The target is a BrnT family toxin from the Terrabacteria group.

Target sequence: MAHKIQVVYTEHLKRRLIFRRIPYSLPEEIFHQATERFYDYATMRHIAVMAVQYRGKRRWMMIAYDVFPDRVEIVTIHPIERKQIQQRLLSGRWIYE

Starting nanobody, numbered sequentially along the chain: EVQLVESGGGLVQPGGSLTLSCAASGSTSSIDAVAWYRQAPGKKRELVAGIRSDGKTRYMDSVKGRFTISRDNAKNSVYLQMNSLRAEDTAVYYCAAIALTVNEDDIRYWGQGTLVTVSS

Predicted starting complex, target first:
Amino acid sequence: MAHKIQVVYTEHLKRRLIFRRIPYSLPEEIFHQATERFYDYATMRHIAVMAVQYRGKRRWMMIAYDVFPDRVEIVTIHPIERKQIQQRLLSGRWIYE
Amino acid sequence: EVQLVESGGGLVQPGGSLTLSCAASGSTSSIDAVAWYRQAPGKKRELVAGIRSDGKTRYMDSVKGRFTISRDNAKNSVYLQMNSLRAEDTAVYYCAAIALTVNEDDIRYWGQGTLVTVSS
Repeated sequence: MAHKIQVVYTEHLKRRLIFRRIPYSLPEEIFHQATERFYDYATMRHIAVMAVQYRGKRRWMMIAYDVFPDRVEIVTIHPIERKQIQQRLLSGRWIYE
Repeated sequence: EVQLVESGGGLVQPGGSLTLSCAASGSTSSIDAVAWYRQAPGKKRELVAGIRSDGKTRYMDSVKGRFTISRDNAKNSVYLQMNSLRAEDTAVYYCAAIALTVNEDDIRYWGQGTLVTVSS
């Protein structure tokens, strides 16, 4: 029997993937593989950050997601800079998980 | 594009109360969350409280039980009710909006700030 948590994409995320030409599998890859994780007190969502190949460059990419008992919903994805992560930690917006 | 205007700051005695307002205009349907931050002289800006578009709220420990964040969708406004004010609450208070759009990355909009002074 499979015991994997179901990963679903919101309609906003699906539209963003198409519009920004982001590989459809990338948000789920980040969810499963990222080693840096945070909680965002401003949006009350979980954050995962991973370095990936994006448009021919290595970029830090973040996803934001909600956790439910039966699934994870990924809400958005975008590049993020290390300086932005630092600023969010310093202001208390993000905490390590 | 979103514009944010804070209001309601002022001078208040310790133990007093103030209500701050953050009025949003422009593309407000894209706002996912609004948060209040504050910055005291010589200190770094810090998160105070947040409210998500679905009504969820979160407070930093320093203000829990004293501050309440709320939203009025009809007015596109977010409020910060501040009770039991202390001298250490003295700061410029800023609201920030985090938007979810398909065509832009990592959007956060800031207001200009409103000063709160808690002094005898």

Every structure and binding outcome here is computed, not measured.

Trial 1. Binder Val102, in CDR3, rests against target Arg15, Arg16 and Phe19. What does Val102Tyr do?

Prediction: The modelled interaction gets weaker. Tyrosine still meets Arg15 and Phe19 but loses Arg16, suggesting that compact valine fits this helix better. The starting design remains the template, the best design so far.

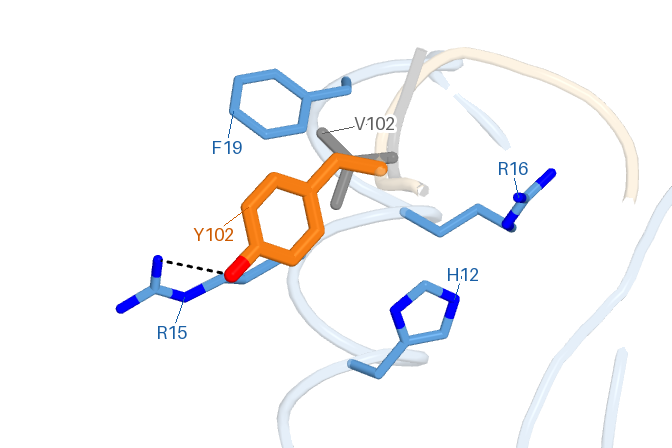
Val102Tyr beside target Arg15, Arg16 and Phe19, with the old side chain gray, the new one orange and target residues blue. In every panel, a dashed line is a polar contact in that particular model; the discussion ignores those that don't recur across predictions.

Trial 2. In CDR2, Arg52 lies along target Thr43, Met44 and Arg45, hydrogen-bonds to the Met44 backbone and forms a salt bridge with Asp66. Binder Thr57 only grazes Met44. How does Arg52Asp with Thr57Ile fare?

Prediction: The pair is predicted to be very damaging, and no reliable pose emerges. Aspartate could repel target Asp66, although the substitutions are not tested separately.

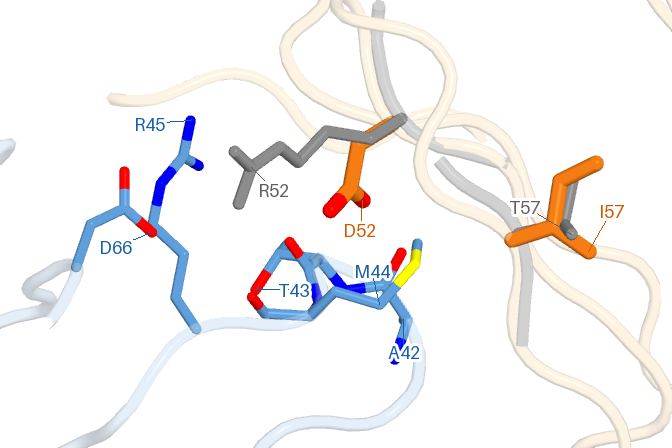
Arg52Asp and Thr57Ile laid onto the template's pose, near target Met44, Arg45 and Asp66.

Trial 3. Asp32 in CDR1 forms a salt bridge with target Arg45, while Ile51 in CDR2 brushes target Met44. What follows from Asp32Thr plus Ile51Leu?

Prediction: Together they are computed to be unfavorable. Thr32 hardly reaches Arg45, Leu51 stays marginal, and binder Ala33 and Met60 lose their packing. The missing salt bridge is a plausible cause.

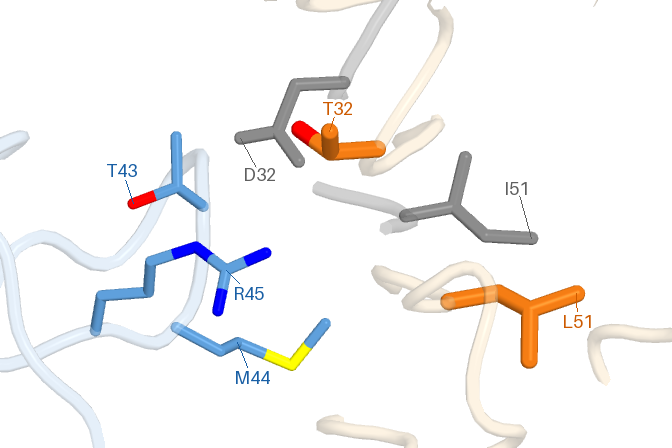
Asp32Thr and Ile51Leu with target Thr43, Met44 and Arg45.

Trial 4. Binder Arg52 pairs with target Asp66, and Asn103 in CDR3 leans on target Phe19. What happens with Arg52Ser and Asn103Ile?

Prediction: Binding is predicted to weaken sharply. The variant cannot be placed with confidence. Serine is probably too short to replace arginine's bonds, though isoleucine may contribute to the loss.

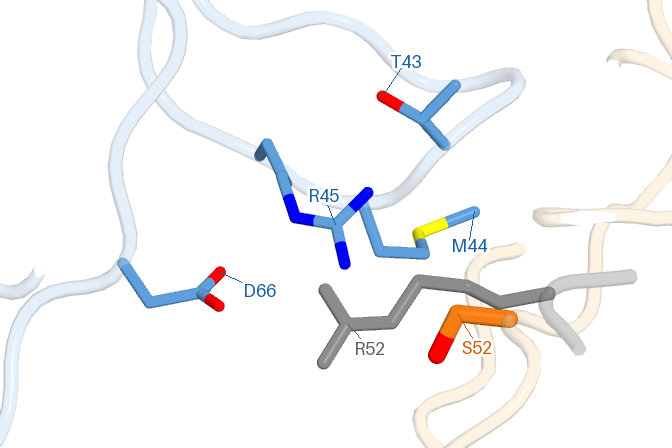
Arg52Ser with target Thr43, Met44, Arg45 and Asp66.

Trial 5. Ala33 in CDR1 touches target Thr43, and Leu100 in CDR3 sits against target His12 and Thr76. How do Ala33His and Leu100Tyr compare?

Prediction: They are predicted to diminish binding. His33 adds packing and a backbone hydrogen bond at target Ala42, and Tyr100 also reaches target Val75. However, framework Leu47 and Met60 lose contact with target Tyr41, so the larger rings may shift the binder.

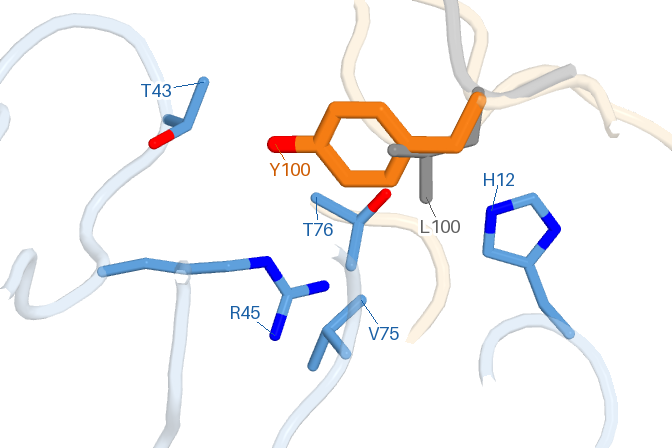
Leu100Tyr among target His12, Val75 and Thr76.

Trial 6. Asp105 in CDR3 forms salt bridges with target Arg16 and Arg20 and touches His78. What is the effect of Asp105Trp?

Prediction: The computed effect is unfavorable. Tryptophan covers target His78 and Pro79, and binder Asp106 gains a salt bridge to target Arg93. Apparently neither makes up for the lost charge pairing with the helix.

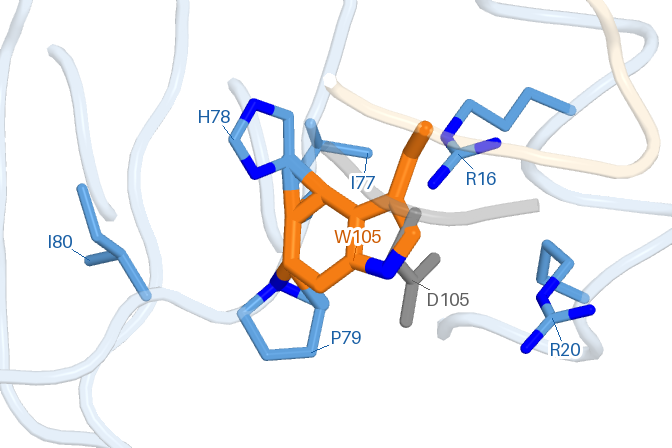
Asp105Trp near target Arg16, Arg20, His78 and Pro79.

Trial 7. Arg108 in CDR3 sits near target Arg88 and Arg93, which share its positive charge. Does Arg108Tyr make a difference?

Prediction: The modelled interaction is about the same. Tyrosine lies against Arg93, and binder Asp106 now touches target Thr76. Removing the like charge this way seems insufficient, and the template stands.

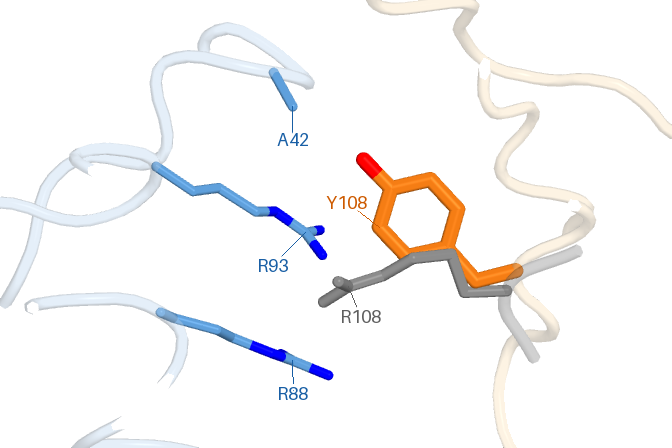
Arg108Tyr with target Ala42, Arg88 and Arg93.

Trial 8. Binder Arg52 both packs along target Thr43 to Arg45 and bonds to Asp66 and the Met44 backbone. What does Arg52Phe do alone?

Prediction: The modelled interaction gets far weaker, with no dependable pose. This isolates position 52 and suggests that bulk cannot replace arginine's charge and hydrogen bonding.

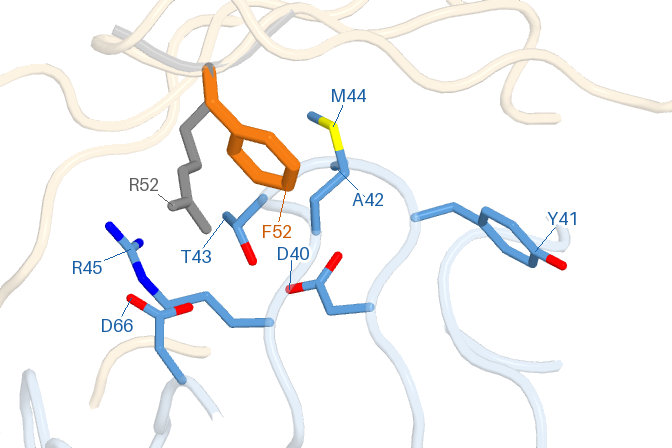
Arg52Phe laid onto the template's pose, beside target Thr43, Met44, Arg45 and Asp66.

Trial 9. Binder Leu100 contacts target His12 and Thr76, and binder Asn103 contacts target Phe19. What comes of Leu100Thr with Asn103Lys?

Prediction: The combination is computed to be highly unfavorable, and its placement is uncertain. Shortening leucine may remove useful nonpolar packing, but lysine's share is unknown.

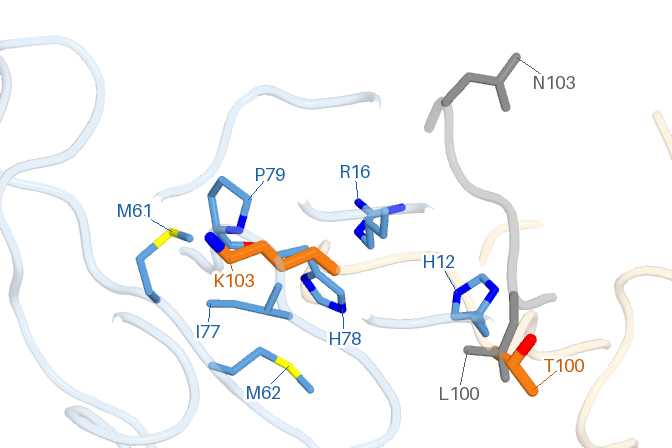
Leu100Thr and Asn103Lys laid onto the template's pose, with target His12, Arg16 and His78.

Trial 10. In CDR2, Lys56 rests on target Met44, which Ile51 only skims. How does the binder respond to Ile51Glu and Lys56Val?

Prediction: Predicted binding diminishes greatly. Both positions keep similar contacts, so these do not explain the result. Position 51 usually faces a nanobody's core, where a charge could disturb the fold.

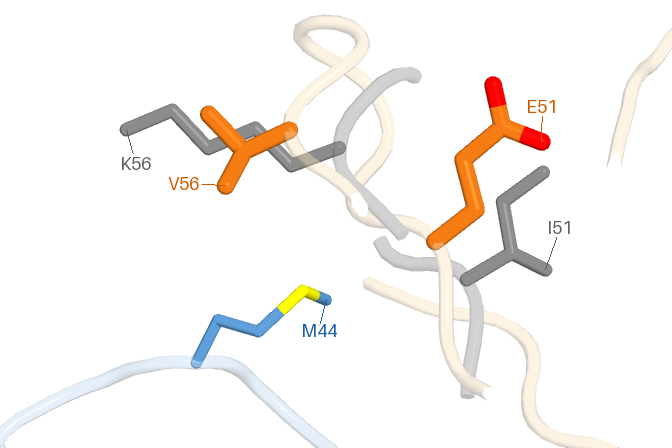
Lys56Val and Ile51Glu beside target Met44.

Trial 11. Val34 in CDR1 has no lasting target contact, while Ile98 in CDR3 touches target Thr43. What do Val34Thr and Ile98Thr bring?

Prediction: The modelled interaction gets stronger, and both enter the template. Thr34 remains off the interface and Thr98 still meets Thr43. Binder Asp106 gains a salt bridge to target Arg93, while binder Ala33 and Met60 lose packing. A smaller, polar residue at 98 may suit this polar spot, but neither substitution can be credited alone.

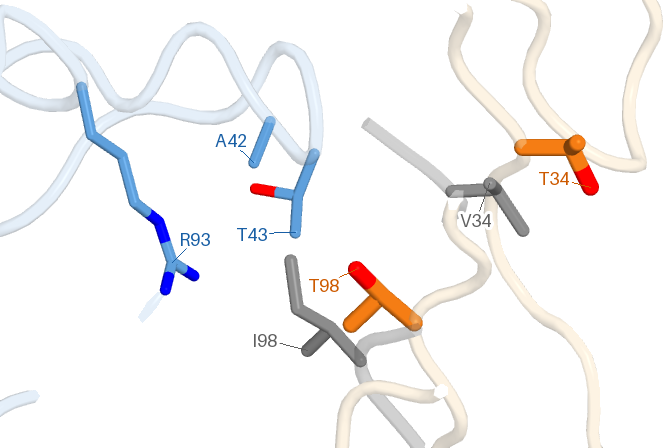
Ile98Thr and Val34Thr with target Ala42, Thr43 and Arg93.

Trial 12. Binder Asn103 lies on target Phe19, and binder Arg108 is close to target Arg93. Where do Asn103Arg and Arg108Glu lead?

Prediction: They are predicted to boost binding and are carried forward. Arg103 keeps the Phe19 contact, and Glu108 forms a salt bridge with Arg93. Turning repulsion into attraction probably helps, even though binder Asp105 loses its bridge to target Arg16 and binder Arg52 trades some packing for a hydrogen bond.

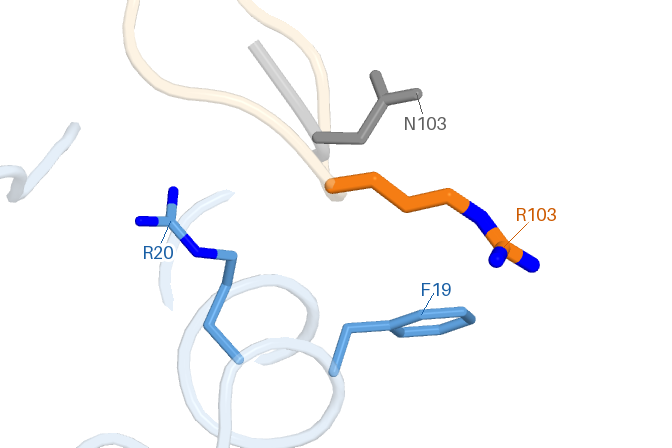
Asn103Arg beside target Phe19 and Arg20.

Trial 13. Binder Glu108 now pairs with target Arg93. What if Glu108Asp shortens it?

Prediction: This is predicted to be advantageous, so Asp108 joins the template. It bridges to both target Arg88 and Arg93, suggesting that the shorter acid places its charge better. Framework Tyr37 also meets Arg93, and the backbone of binder Glu104 bonds to target Arg20.

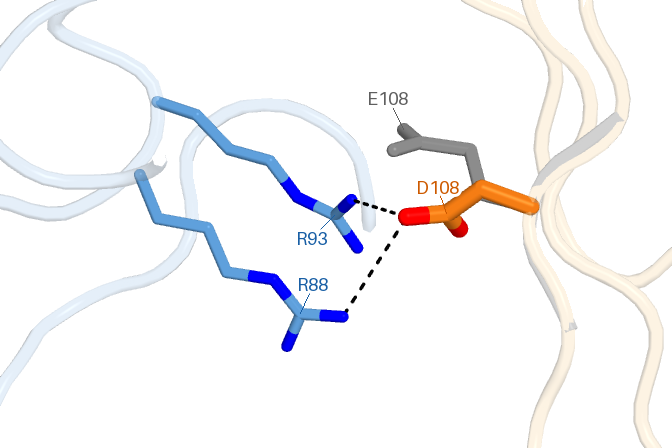
Glu108Asp with target Arg88 and Arg93.

Trial 14. Binder Asp32 pairs with target Arg45, and binder Val102 nestles against target Arg15 and Phe19. How do Asp32Glu and Val102Met fare?

Prediction: They are predicted to weaken binding severely. Glu32 retains the salt bridge and adds target Thr43, but Met102 loses Phe19. A poorer fit on the helix is plausible, although the longer acid may also be responsible.

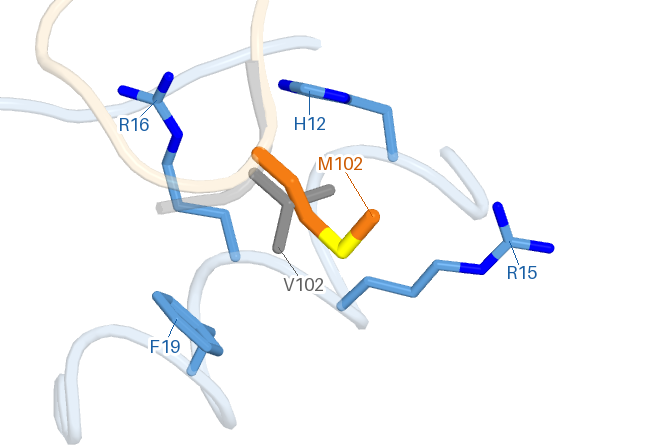
Val102Met near target His12, Arg15, Arg16 and Phe19.

Trial 15. Binder Ile51 makes only glancing contact with target Met44. What does Ile51Val change?

Prediction: It is predicted to be tolerated, with no clear gain, and is not kept. Valine likewise grazes Met44 and probably fills a similar role, though binder Tyr37 loses target Arg93.

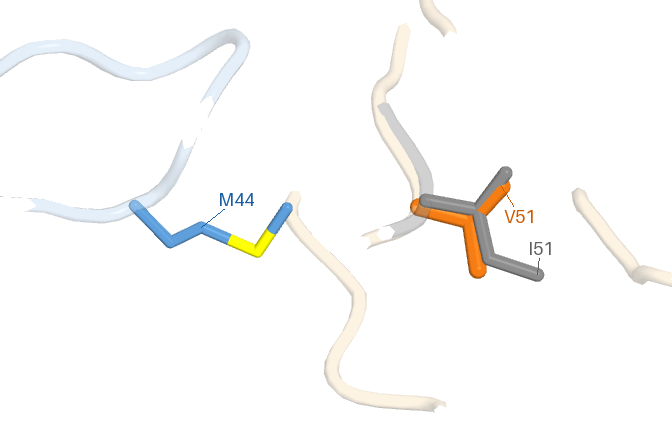
Ile51Val beside target Met44.

Trial 16. Binder Ala33 sits against target Thr43. What happens when Ala33Ser adds a hydroxyl?

Prediction: Computed binding holds steady, and the template is unchanged. Serine preserves the contact, presumably because it is nearly as small.

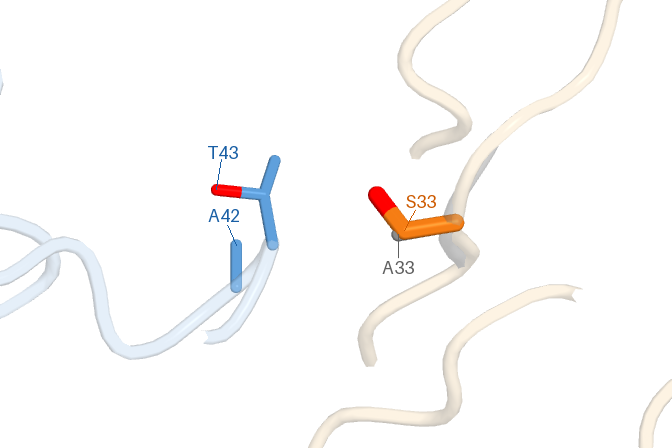
Ala33Ser with target Ala42 and Thr43.

Trial 17. Binder Thr57 skims target Met44. Asp106 in CDR3 forms a salt bridge with target Arg16 and hydrogen bonds with Thr76 and His78. What results from Thr57Leu plus Asp106Asn?

Prediction: Modelled binding hardly changes, and neither is adopted. Leu57 stays peripheral, while Asn106 has no stable target contact. New contacts may compensate: binder Leu100 reaches target Val75 and Thr76, and the backbone of binder Thr101 bonds to target His12.

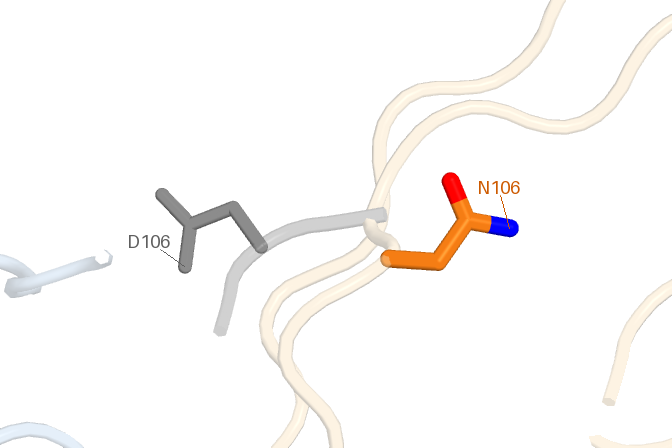
Asp106Asn with the old binder laid onto the new pose and no target residue near enough to draw.

Trial 18. Binder Ile51 lies just within reach of target Met44. How does the polar substitution Ile51Thr compare?

Prediction: It is computed to be roughly neutral, so isoleucine stays. Threonine brushes target Ala42 and Met44, while binder Lys56 loses Met44. A small, uncharged, branched residue seems acceptable here.

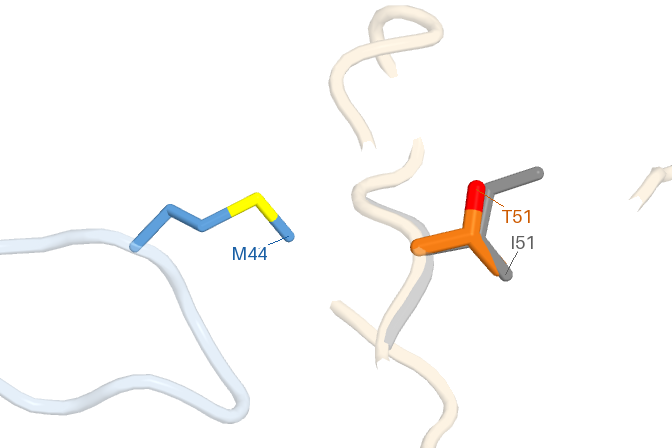
Ile51Thr near target Ala42 and Met44.

Trial 19. Binder Asp105 pairs with target Arg20 and touches His78. What does Asp105Ser do?

Prediction: The modelled interaction gets weaker. Serine keeps His78 but loses the salt bridge, and neighboring hydrogen bonds rearrange. As with tryptophan, the missing negative charge is the likely reason.

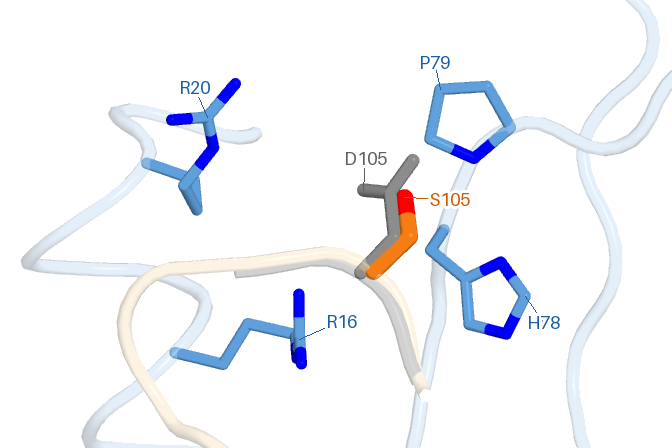
Asp105Ser with target Arg16, Arg20, His78 and Pro79.

The best design overall is the template from trial 13. It carries Val34Thr, Ile98Thr, Asn103Arg and Arg108Asp, has a confidently modelled interface, and is predicted to bind far better than the start.

Final sequence: EVQLVESGGGLVQPGGSLTLSCAASGSTSSIDATAWYRQAPGKKRELVAGIRSDGKTRYMDSVKGRFTISRDNAKNSVYLQMNSLRAEDTAVYYCAATALTVREDDIDYWGQGTLVTVSS

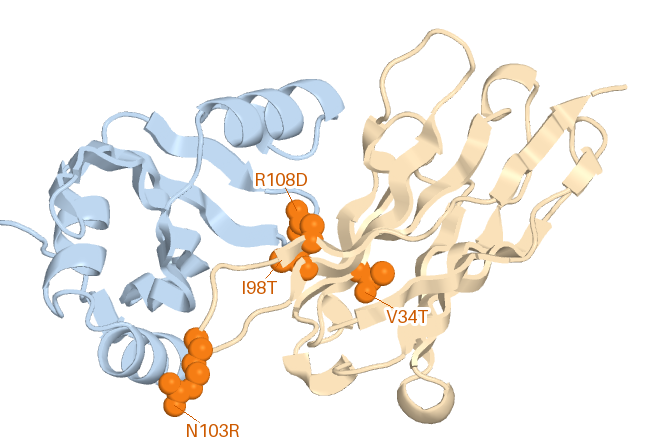
The final complex, with the target pale blue, the binder pale orange and side chains that differ from the start as orange spheres.

The predictions favor a binder that meets this target's arginines with acids: Asp108 for target Arg88 and Arg93, Asp105 for target Arg20, and probably Asp32 for target Arg45. Binder Asp106 appears more replaceable. Position 52 needs arginine, among the residues tried, to reach target Asp66 and the backbone around Met44.

For packing, the models favor binder Val102 against the target helix, Leu100 beside target His12, a small residue at 33, and framework contact with target Tyr41. The binder's Thr34, Thr98 and Arg103 are supported only in combinations. Avoid replacing Arg52, neutralizing Asp105 or enlarging Val102 and, on the less certain evidence of paired substitutions, placing a charge at 51 or rings at 33 and 100.